The starting design is a 126-residue nanobody (VHH) modelled against a DUF3800 domain-containing protein, with all three of its CDR loops touching the target.

Target sequence: MNINIYLDESGDLGWTLDKPYRHGGSSKYLTIAALVVPSELTHIPKRFIKKLYKRNKWNPKIEKKWSAMTNEERKDFAYRAKKLVLDHAEIRFISITVKKKNVLPHIRSDANKLYNYMIKMAYLNEMSRAEIVHFIPDPRSIKVESGNSLHDYLQTELWFQKQVKTRLITNPIPSDQCSNLQFADMLSGIVQGNFEDNSCDIFNIISDVFSYKTLFF

Starting nanobody: QVQLVESGGGLVQAGGSLRLSCAASGRFNPNYNMGWYRQAPGKQRELVAAIDSSGITNYGDFVKGRFTISRGNAKNTVYLQMNSLSVEDTAVYYCAAGKPMWAWDGGMLEPDVLYWGQGTQVTVSS

A model of the two together, with the target as the first chain:
């Protein structure tokens, strides 16, 4: 079986934790979230996003970010995304969140290693169950600047630690050109909002169909 | 509306092996974590093993590599292979399923358990 993994993050890798987030400080949490879908079913979440734009009368030429959605738009997304997974059990939502204040100082000096470790912890086991994994991160993220090292790290872990033949194909795509990455943005926003902003009501709508992990809590 | 049904318990000699099974019925959510707890007489219930929907596992410290948790392909069954059993492993073993939140150092946490099985007795004789 072949899978596509569309991945986005919410929060930052800054370490100014003594000031309020969005007011001179860094986020207290960092979330990576992914839409995981069989390669033959990638049209299903794509159509979901196209319908979401039409329903909300959003301009299809301008990417709608989670941060720009109203509370009612966010709740509507959560209810409908839950139904999508209930109707298509092969589609999965998988995330990992780190509590940044508990990250040891020597780890903080190498944000790329923390990011790569989070990807491994959340997704390596899921990847190991597939023959081909299409890994699709947004290239505009600072994490993508180290994309070759992430690719090599994950492929090495699959072949040598997991001892599987899984082939990893890393293909960064800008999110304004990929509906399924826009889906991943909204997933990361739901989970990050639960931890960073106490937006538990939206998270609670979808949490039982969401596989989410905590790191350094 | 979700029921967890354990099987495979019983009497075994020390050093022996036993395999527990648990099947979920009803509208079981395949994203739920599944696992095994145990309770010996006069002791608190403790985690034996847990497994998430991606197959990531966590074990209680007392397991020390002797037990292996696995999950069926449909994700509504869980198994516990118990090897090198000792008298201290005598307990009622409970199947559990819970919210799909996974703590990296603790796995499935007991407050997140939503469903418990009725329990199956494991008795290890010397």
């Amino acid at each position: 079986m072949n899978i596509n993994i569309y991945l986005d993050e919410s929060g930052d890798l800054g370490w100014t934790l003594d000031k309020p987030y969005r007011h001179g400080g860094s986020s207290k949490y960092l979330t990576i979230a992914a839409l995981v879908v069989p390669s033959e079913l990638t049209h299903i979440p794509k159509r979901f996003i196209k319908k979401l734009y039409k329903r909300n009368k959003w301009n299809p030429k301008i990417e709608k970010k989670w941060s720009a959605m109203t509370n009612e738009e966010r709740k509507d997304f959560a209810y409908r995304a839950k139904k999508l997974v209930l109707d298509h059990a092969e589609i999965r939502f998988i995330s990992i969140t780190v509590k940044k204040k508990n990250v040891l100082p020597h780890i903080r000096s190498d944000a790329n290693k923390l990011y790569n470790y989070m990807i491994k912890m959340a997704y390596l086991n899921e990847m190991s169950r597939a023959e081909i994994v299409h890994f699709i991160p947004d290239p505009r993220s600072i994490k993508v600047e180290s994309g070759n090292s992430l690719h090599d790290y994950l492929q090495t872990e699959l072949w040598f630690q997991k001892q599987v033949k899984t082939r990893l194909i890393t293909n960064p795509i800008p999110s304004d050109q990929c509906s399924n990455l826009q889906f991943a943005d909204m997933l990361s926003g739901i989970v990050q909002g639960n931890f960073e902003d106490n937006s538990c009501d939206i998270f609670n709508i979808i949490s039982d169909v969401f596989s989410y992990k905590t790191l350094f809590f | 509306q979700v029921q967890l049904v354990e099987s495979g318990g019983g009497l075994v000699q020390a050093g022996g092996s036993l395999r527990l099974s648990c099947a979920a019925s009803g509208r079981f959510n395949p994203n739920y974590n599944m696992g095994w707890y145990r309770q010996a007489p006069g002791k608190q219930r403790e985690l034996v093993a847990a497994i998430d929907s991606s197959g990531i596992t966590n074990y209680g410290d007392f397991v020390k590599g002797r037990f292996t948790i696995s999950r069926g392909n449909a994700k509504n069954t869980v198994y516990l292979q118990m090897n090198s059993l000792s008298v201290e492993d005598t307990a009622v073993y409970y199947c559990a399923a819970g919210k799909p939140m996974w703590a990296w150092d603790g796995g499935m946490l007991e407050p997140d358990v939503l469903y418990w099985g009725q329990g199956t007795q494991v008795t290890v004789s010397s």

All structures are models, and every effect on binding described here is computed rather than measured. Residues are numbered sequentially along each chain, not by an antibody scheme.

CDR3 runs along a target strand: P100, W102 and W104 form backbone hydrogen bonds in the stretch from target Y212 to T214. CDR2 faces a polar patch, where its D52 forms a salt bridge with target K213 and its S53 and S54 hydrogen-bond to target R92. CDR1 rests against the target loop containing D208 and V209. Each variant is compared with its parent, the best design up to that point.

Y32->E, in CDR1, sharply reduces predicted binding. The tyrosine only grazes target D208, yet with glutamate the nanobody can no longer be placed reliably. So little contact is lost that the likelier cause is the introduction of a negative charge near the target aspartate.

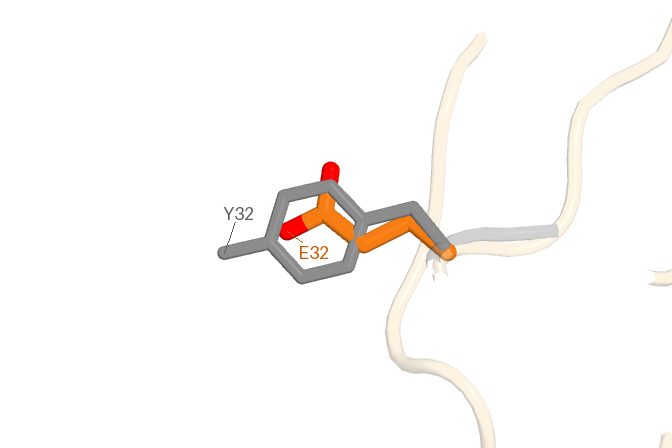
Y32->E, with the old binder overlaid on the new pose, the old side chain gray and the new one orange; target residues, blue in close-ups, are too distant to appear here. The close-ups each come from a single predicted structure, whose polar contacts are dashed; the description keeps to bonds found in a majority of the models.

With I56->V, in CDR2, predicted binding is unchanged. Isoleucine lies against target N125 and K213, while the shorter valine reaches only N125, and the backbone of binder G55 gains a hydrogen bond to that residue. The lost lysine contact appears to be either minor or compensated.

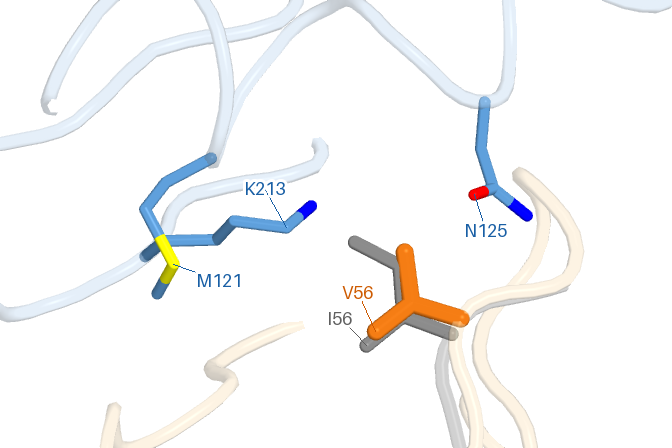
I56->V beside target M121, N125 and K213.

The modelled interface deteriorates severely with W104->S in CDR3. Besides its backbone bond to target T214, the tryptophan covers target M121 and L215 and hydrogen-bonds to target Y117. The serine variant has no dependable binding mode, which suggests that a small polar side chain cannot satisfy this hydrophobic patch.

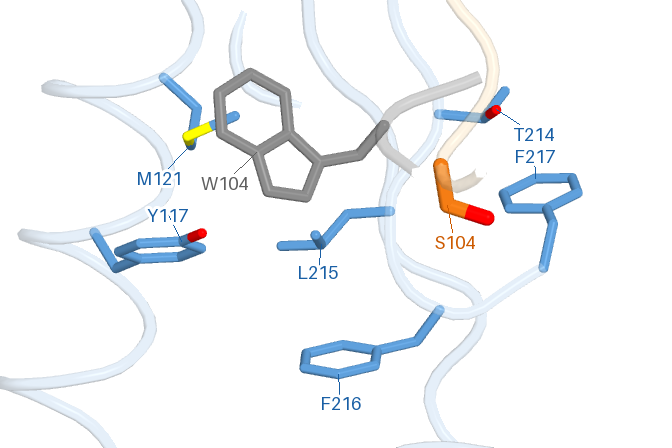
W104->S among target Y117, M121 and T214 to F217.

I56->D improves predicted binding. Where isoleucine merely leans on target N125 and K213, aspartate forms a hydrogen bond with the first and a salt bridge with the second. The gain probably comes from giving an amide and a positive charge a complementary partner of about the same size as the old residue. This variant becomes the parent.

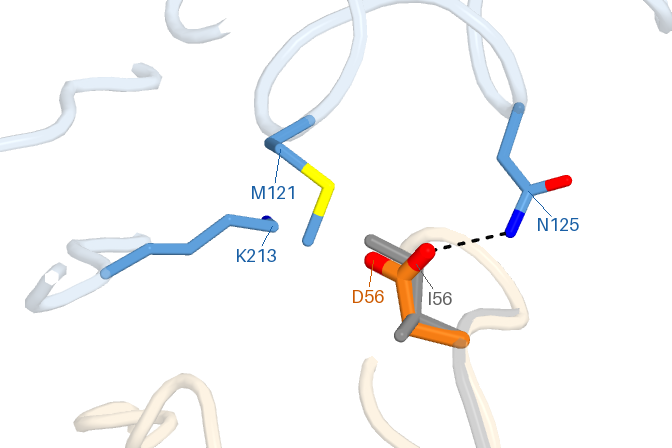
I56->D with target M121, N125 and K213.

W104->V improves the modelled interface. In the parent, the tryptophan contacts target M121, L215 and F216. Valine gives up F216 but keeps the other two and the backbone bond to target T214, while binder S54 gains a hydrogen bond to target R92. Set against the serine result, this implies that the position needs hydrophobic character more than a large ring. V104 is carried forward alongside D56.

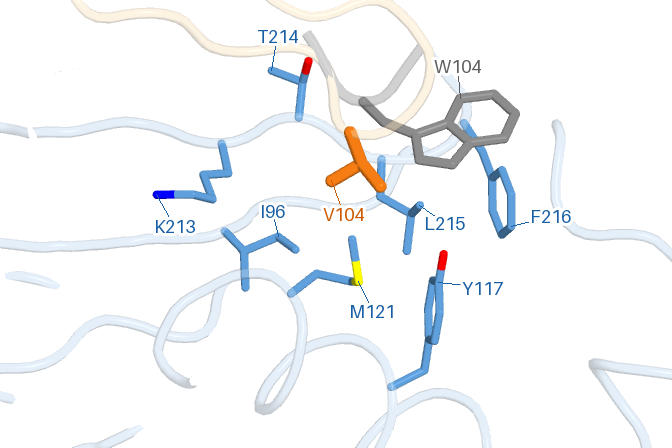
W104->V and its target surroundings, including M121, T214, L215 and F216.

D56->Y leaves predicted binding essentially unchanged. The salt bridge to target K213 disappears, but tyrosine lies across target M121, A122, N125 and K213 and hydrogen-bonds to the backbone of the nearby helical segment. Binder N31 also loses its bond to the backbone of target F210. The broader contact seems only to offset these losses, and the parent keeps D56.

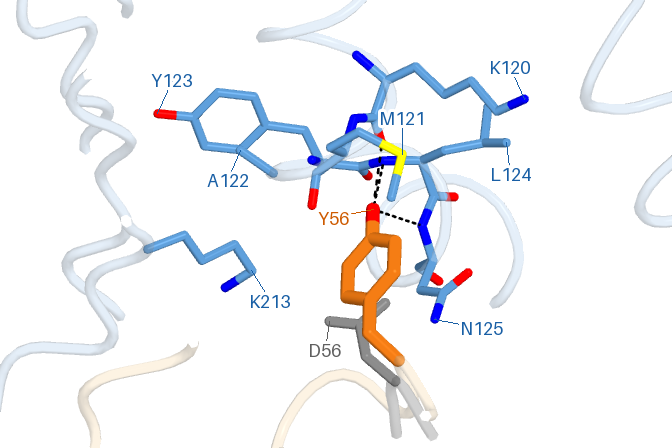
D56->Y against target K120 to N125 and K213.

Predicted binding holds steady with Y32->N. The parent's tyrosine rests on target D208, whereas asparagine makes no lasting contact, and the bond from binder N31 to the backbone of target F210 is lost. The ring thus appears dispensable, which supports charge as the problem with glutamate. The substitution is not retained.

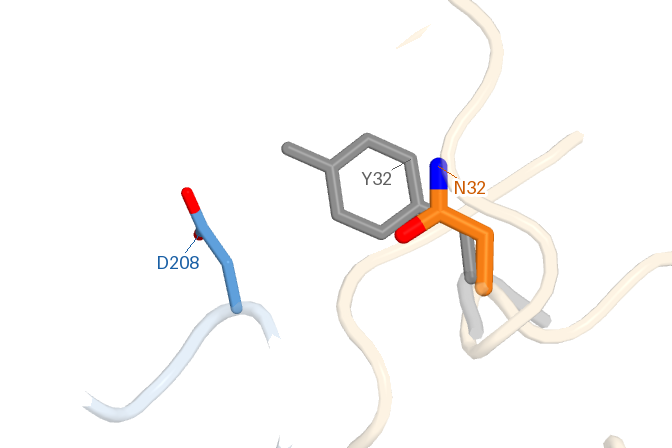
Y32->N next to target D208.

W102->M, in CDR3, has no appreciable effect on predicted binding. Methionine preserves the backbone hydrogen bonds to target Y212 and T214 but lacks the tryptophan's contact with target K213. Binder D56 and V104 now press against that lysine, and binder Y32 gains a hydrogen bond to target D208. The backbone pairing may matter more here than the indole ring. W102 stays in the parent.

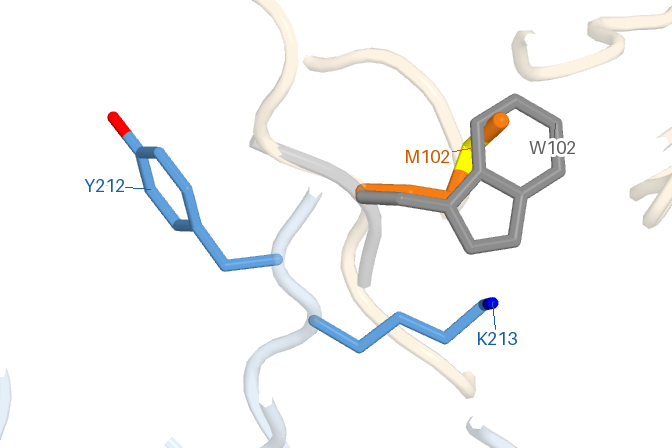
W102->M alongside target Y212 and K213.

Predicted binding is reduced by D56->E. Glutamate carries the same charge as aspartate, but the hydrogen bond to target N125 and the salt bridge to target K213 give way to glancing contacts. Binder N31 and S54 also lose hydrogen bonds to target R92, and S54 loses another to target E126. The extra methylene probably puts the carboxylate out of position and disturbs the surrounding polar network, so D56 is kept.

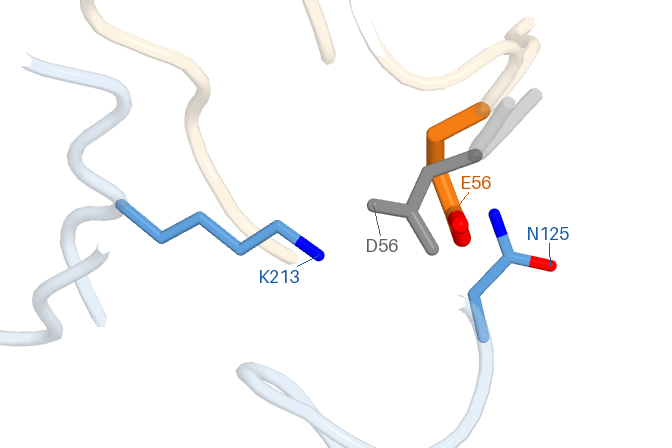
D56->E with target N125 and K213.

The Y32->F variant is level with its parent in predicted binding. Without the hydroxyl, the ring only brushes target D208, while binder N31 picks up a contact with target V209. As with asparagine, an uncharged replacement is tolerated but offers no advantage, and tyrosine remains.

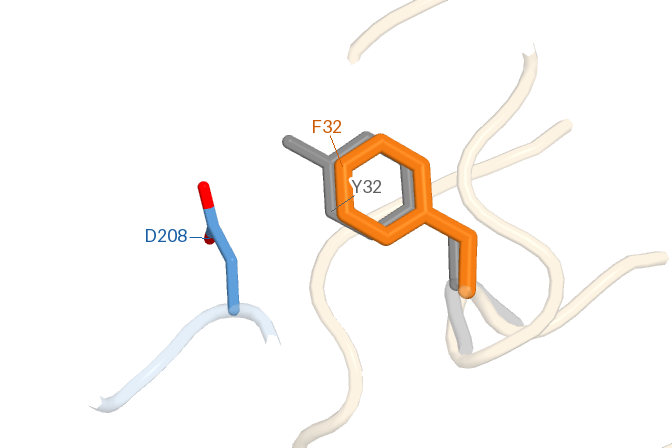
Y32->F near target D208.

With N31->R, in CDR1, the modelled interface neither improves nor deteriorates. Asparagine hydrogen-bonds to target R92 and the backbone of target F210. Arginine instead bonds to the target backbone at V85 and I91 and lies against target V85 and V209, but brings its positive charge close to R92. Elsewhere, binder S53 gains a bond to target S211, binder S54 loses its bond to R92, and framework K75 sits near the similarly charged target R129. These gains and penalties plausibly cancel, and N31 is kept.

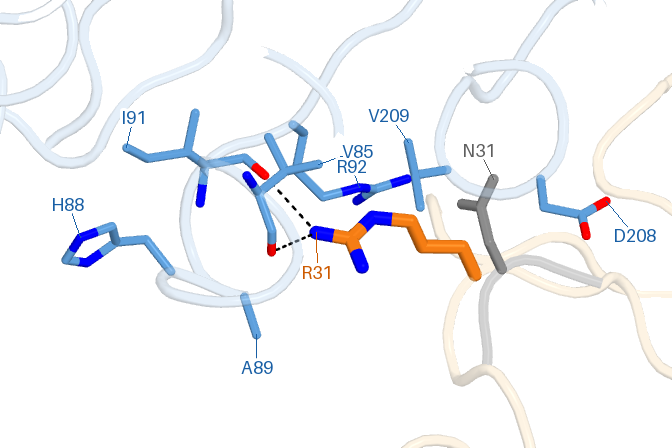
N31->R among target residues including V85, I91, R92 and V209.

V104->F leaves predicted binding about the same. Phenylalanine keeps valine's contacts with target M121 and L215 and the backbone bond to target T214, and extends to target I96 and K213. Polar contacts shift too: binder N31 and S54 lose their bonds to target R92, and N31 its bond to target F210, though they gain contacts with target V209 and K213, respectively. The added packing may be paid for by this rearrangement, and the parent stands.

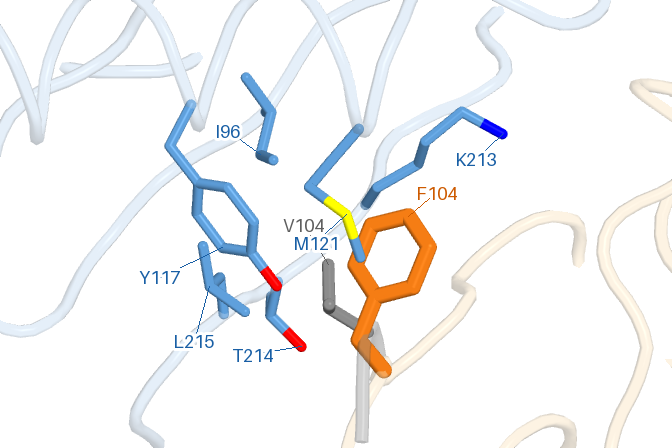
V104->F within the target patch that includes I96, M121, K213 and L215.

Predicted binding is unchanged by V104->I. Isoleucine retains valine's interactions and adds contacts with target I96 and K213, while binder N31 loses its hydrogen bond to target R92. Once target M121 and L215 are covered, more hydrophobic bulk seems to add little. V104 remains.

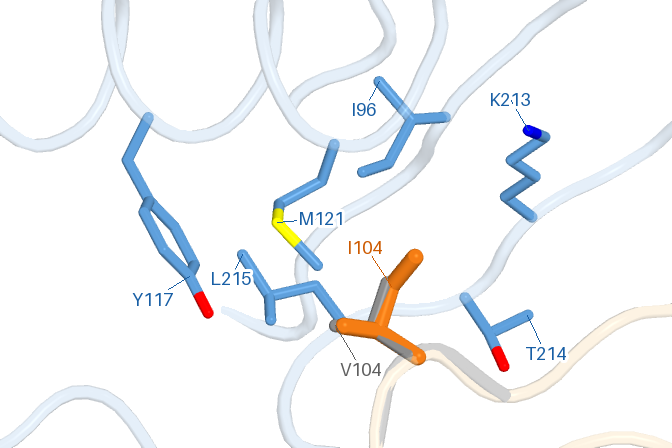
V104->I facing target I96, Y117, M121 and K213 to L215.

The modelled interface improves with N29->F in CDR1. Asparagine's hydrogen bond to the backbone of target D208 is exchanged for a ring lying against target D208 and V209. Binder N31 gains contact with V209 but loses its bond to target R92, and binder Y32 and S53 gain hydrogen bonds to target D208 and S211, respectively. Burying the nonpolar face of this loop is probably worth more than the original polar bond, although the neighbouring adjustments may contribute. F29 joins the parent.

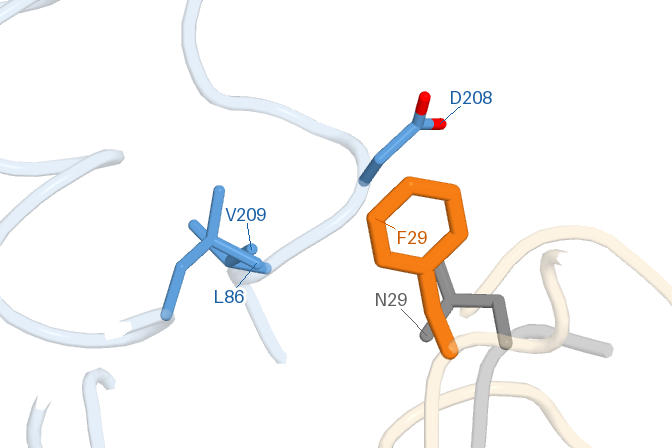
N29->F with target L86, D208 and V209.

M101->H, in CDR3, improves predicted binding. Both side chains sit against target Y212 and T214, but histidine also hydrogen-bonds to the threonine. Binder P100 gains contact with target D208, while binder N31 loses its bond to the backbone of target F210. The imidazole ring likely suits this partly polar surface because it can pack and hydrogen-bond at once. H101 is carried forward.

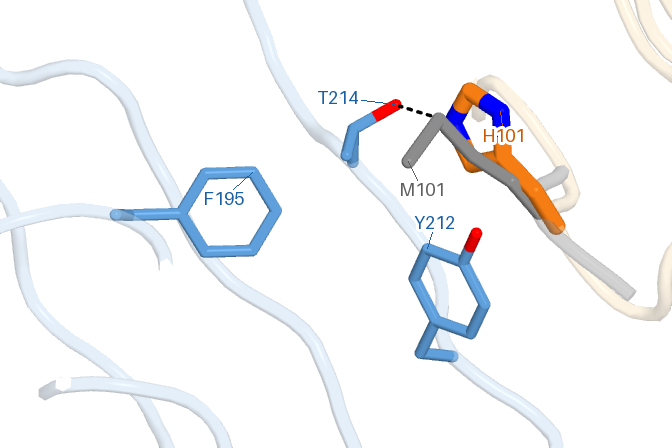
M101->H beside target F195, Y212 and T214.

W102->D greatly reduces predicted binding. Tryptophan pairs its backbone with target Y212 and T214 and lies along target K213, whereas the aspartate variant cannot be positioned with confidence, so its contacts offer no explanation. Because methionine was tolerated in an earlier parent, one inference is that a short, charged side chain is costly to bury along this strand, even beside a lysine. The parent keeps W102.

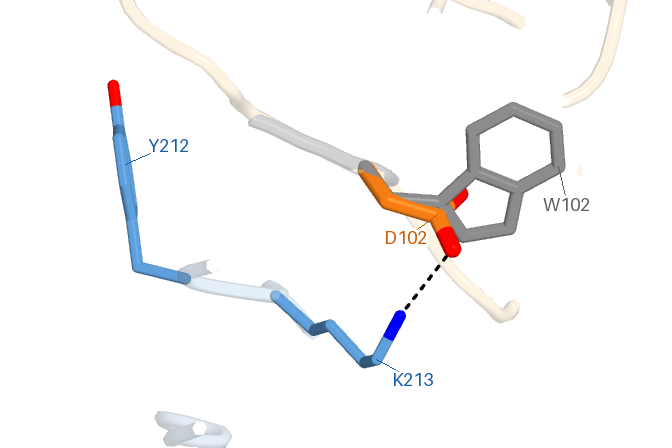
W102->D next to target Y212 and K213.

The best design overall is N29->F/I56->D/M101->H/W104->V. Its predicted binding is greatly improved over the start, and its interface is modelled with confidence.

Final nanobody: QVQLVESGGGLVQAGGSLRLSCAASGRFFPNYNMGWYRQAPGKQRELVAAIDSSGDTNYGDFVKGRFTISRGNAKNTVYLQMNSLSVEDTAVYYCAAGKPHWAVDGGMLEPDVLYWGQGTQVTVSS

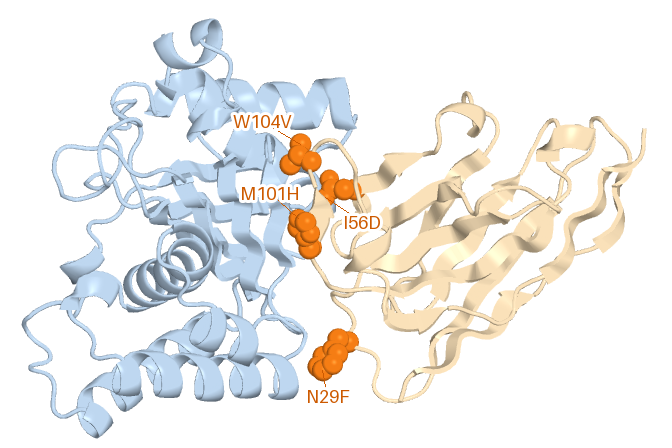
The whole final complex, with the target pale blue, the binder pale orange and the side chains that differ from the start as orange spheres.

Against this target, the predictions favor a binder whose CDR3 positions 100, 102 and 104 pair through their backbone with target Y212 and T214. Position 104 calls for a hydrophobic side chain over target M121 and L215: valine suffices, isoleucine and phenylalanine do as well, and tryptophan does less well. Position 102 accepts a large nonpolar residue such as tryptophan or methionine, and position 101 benefits from a histidine that both packs against and hydrogen-bonds to target T214. In CDR1, the models prefer phenylalanine at 29, which in the final complex touches target L86, D208 and V209. In CDR2, they prefer aspartate at 56, bonding to target N125 and sharing target K213 with binder D52, while binder S53 and S54 engage target R92 and R129.

The predictions disfavor glutamate at binder position 32, where the uncharged residues tried are interchangeable, as well as aspartate at 102, serine at 104 and the longer acid at 56. Larger side chains that add contacts while costing polar bonds elsewhere bring no predicted gain in binding.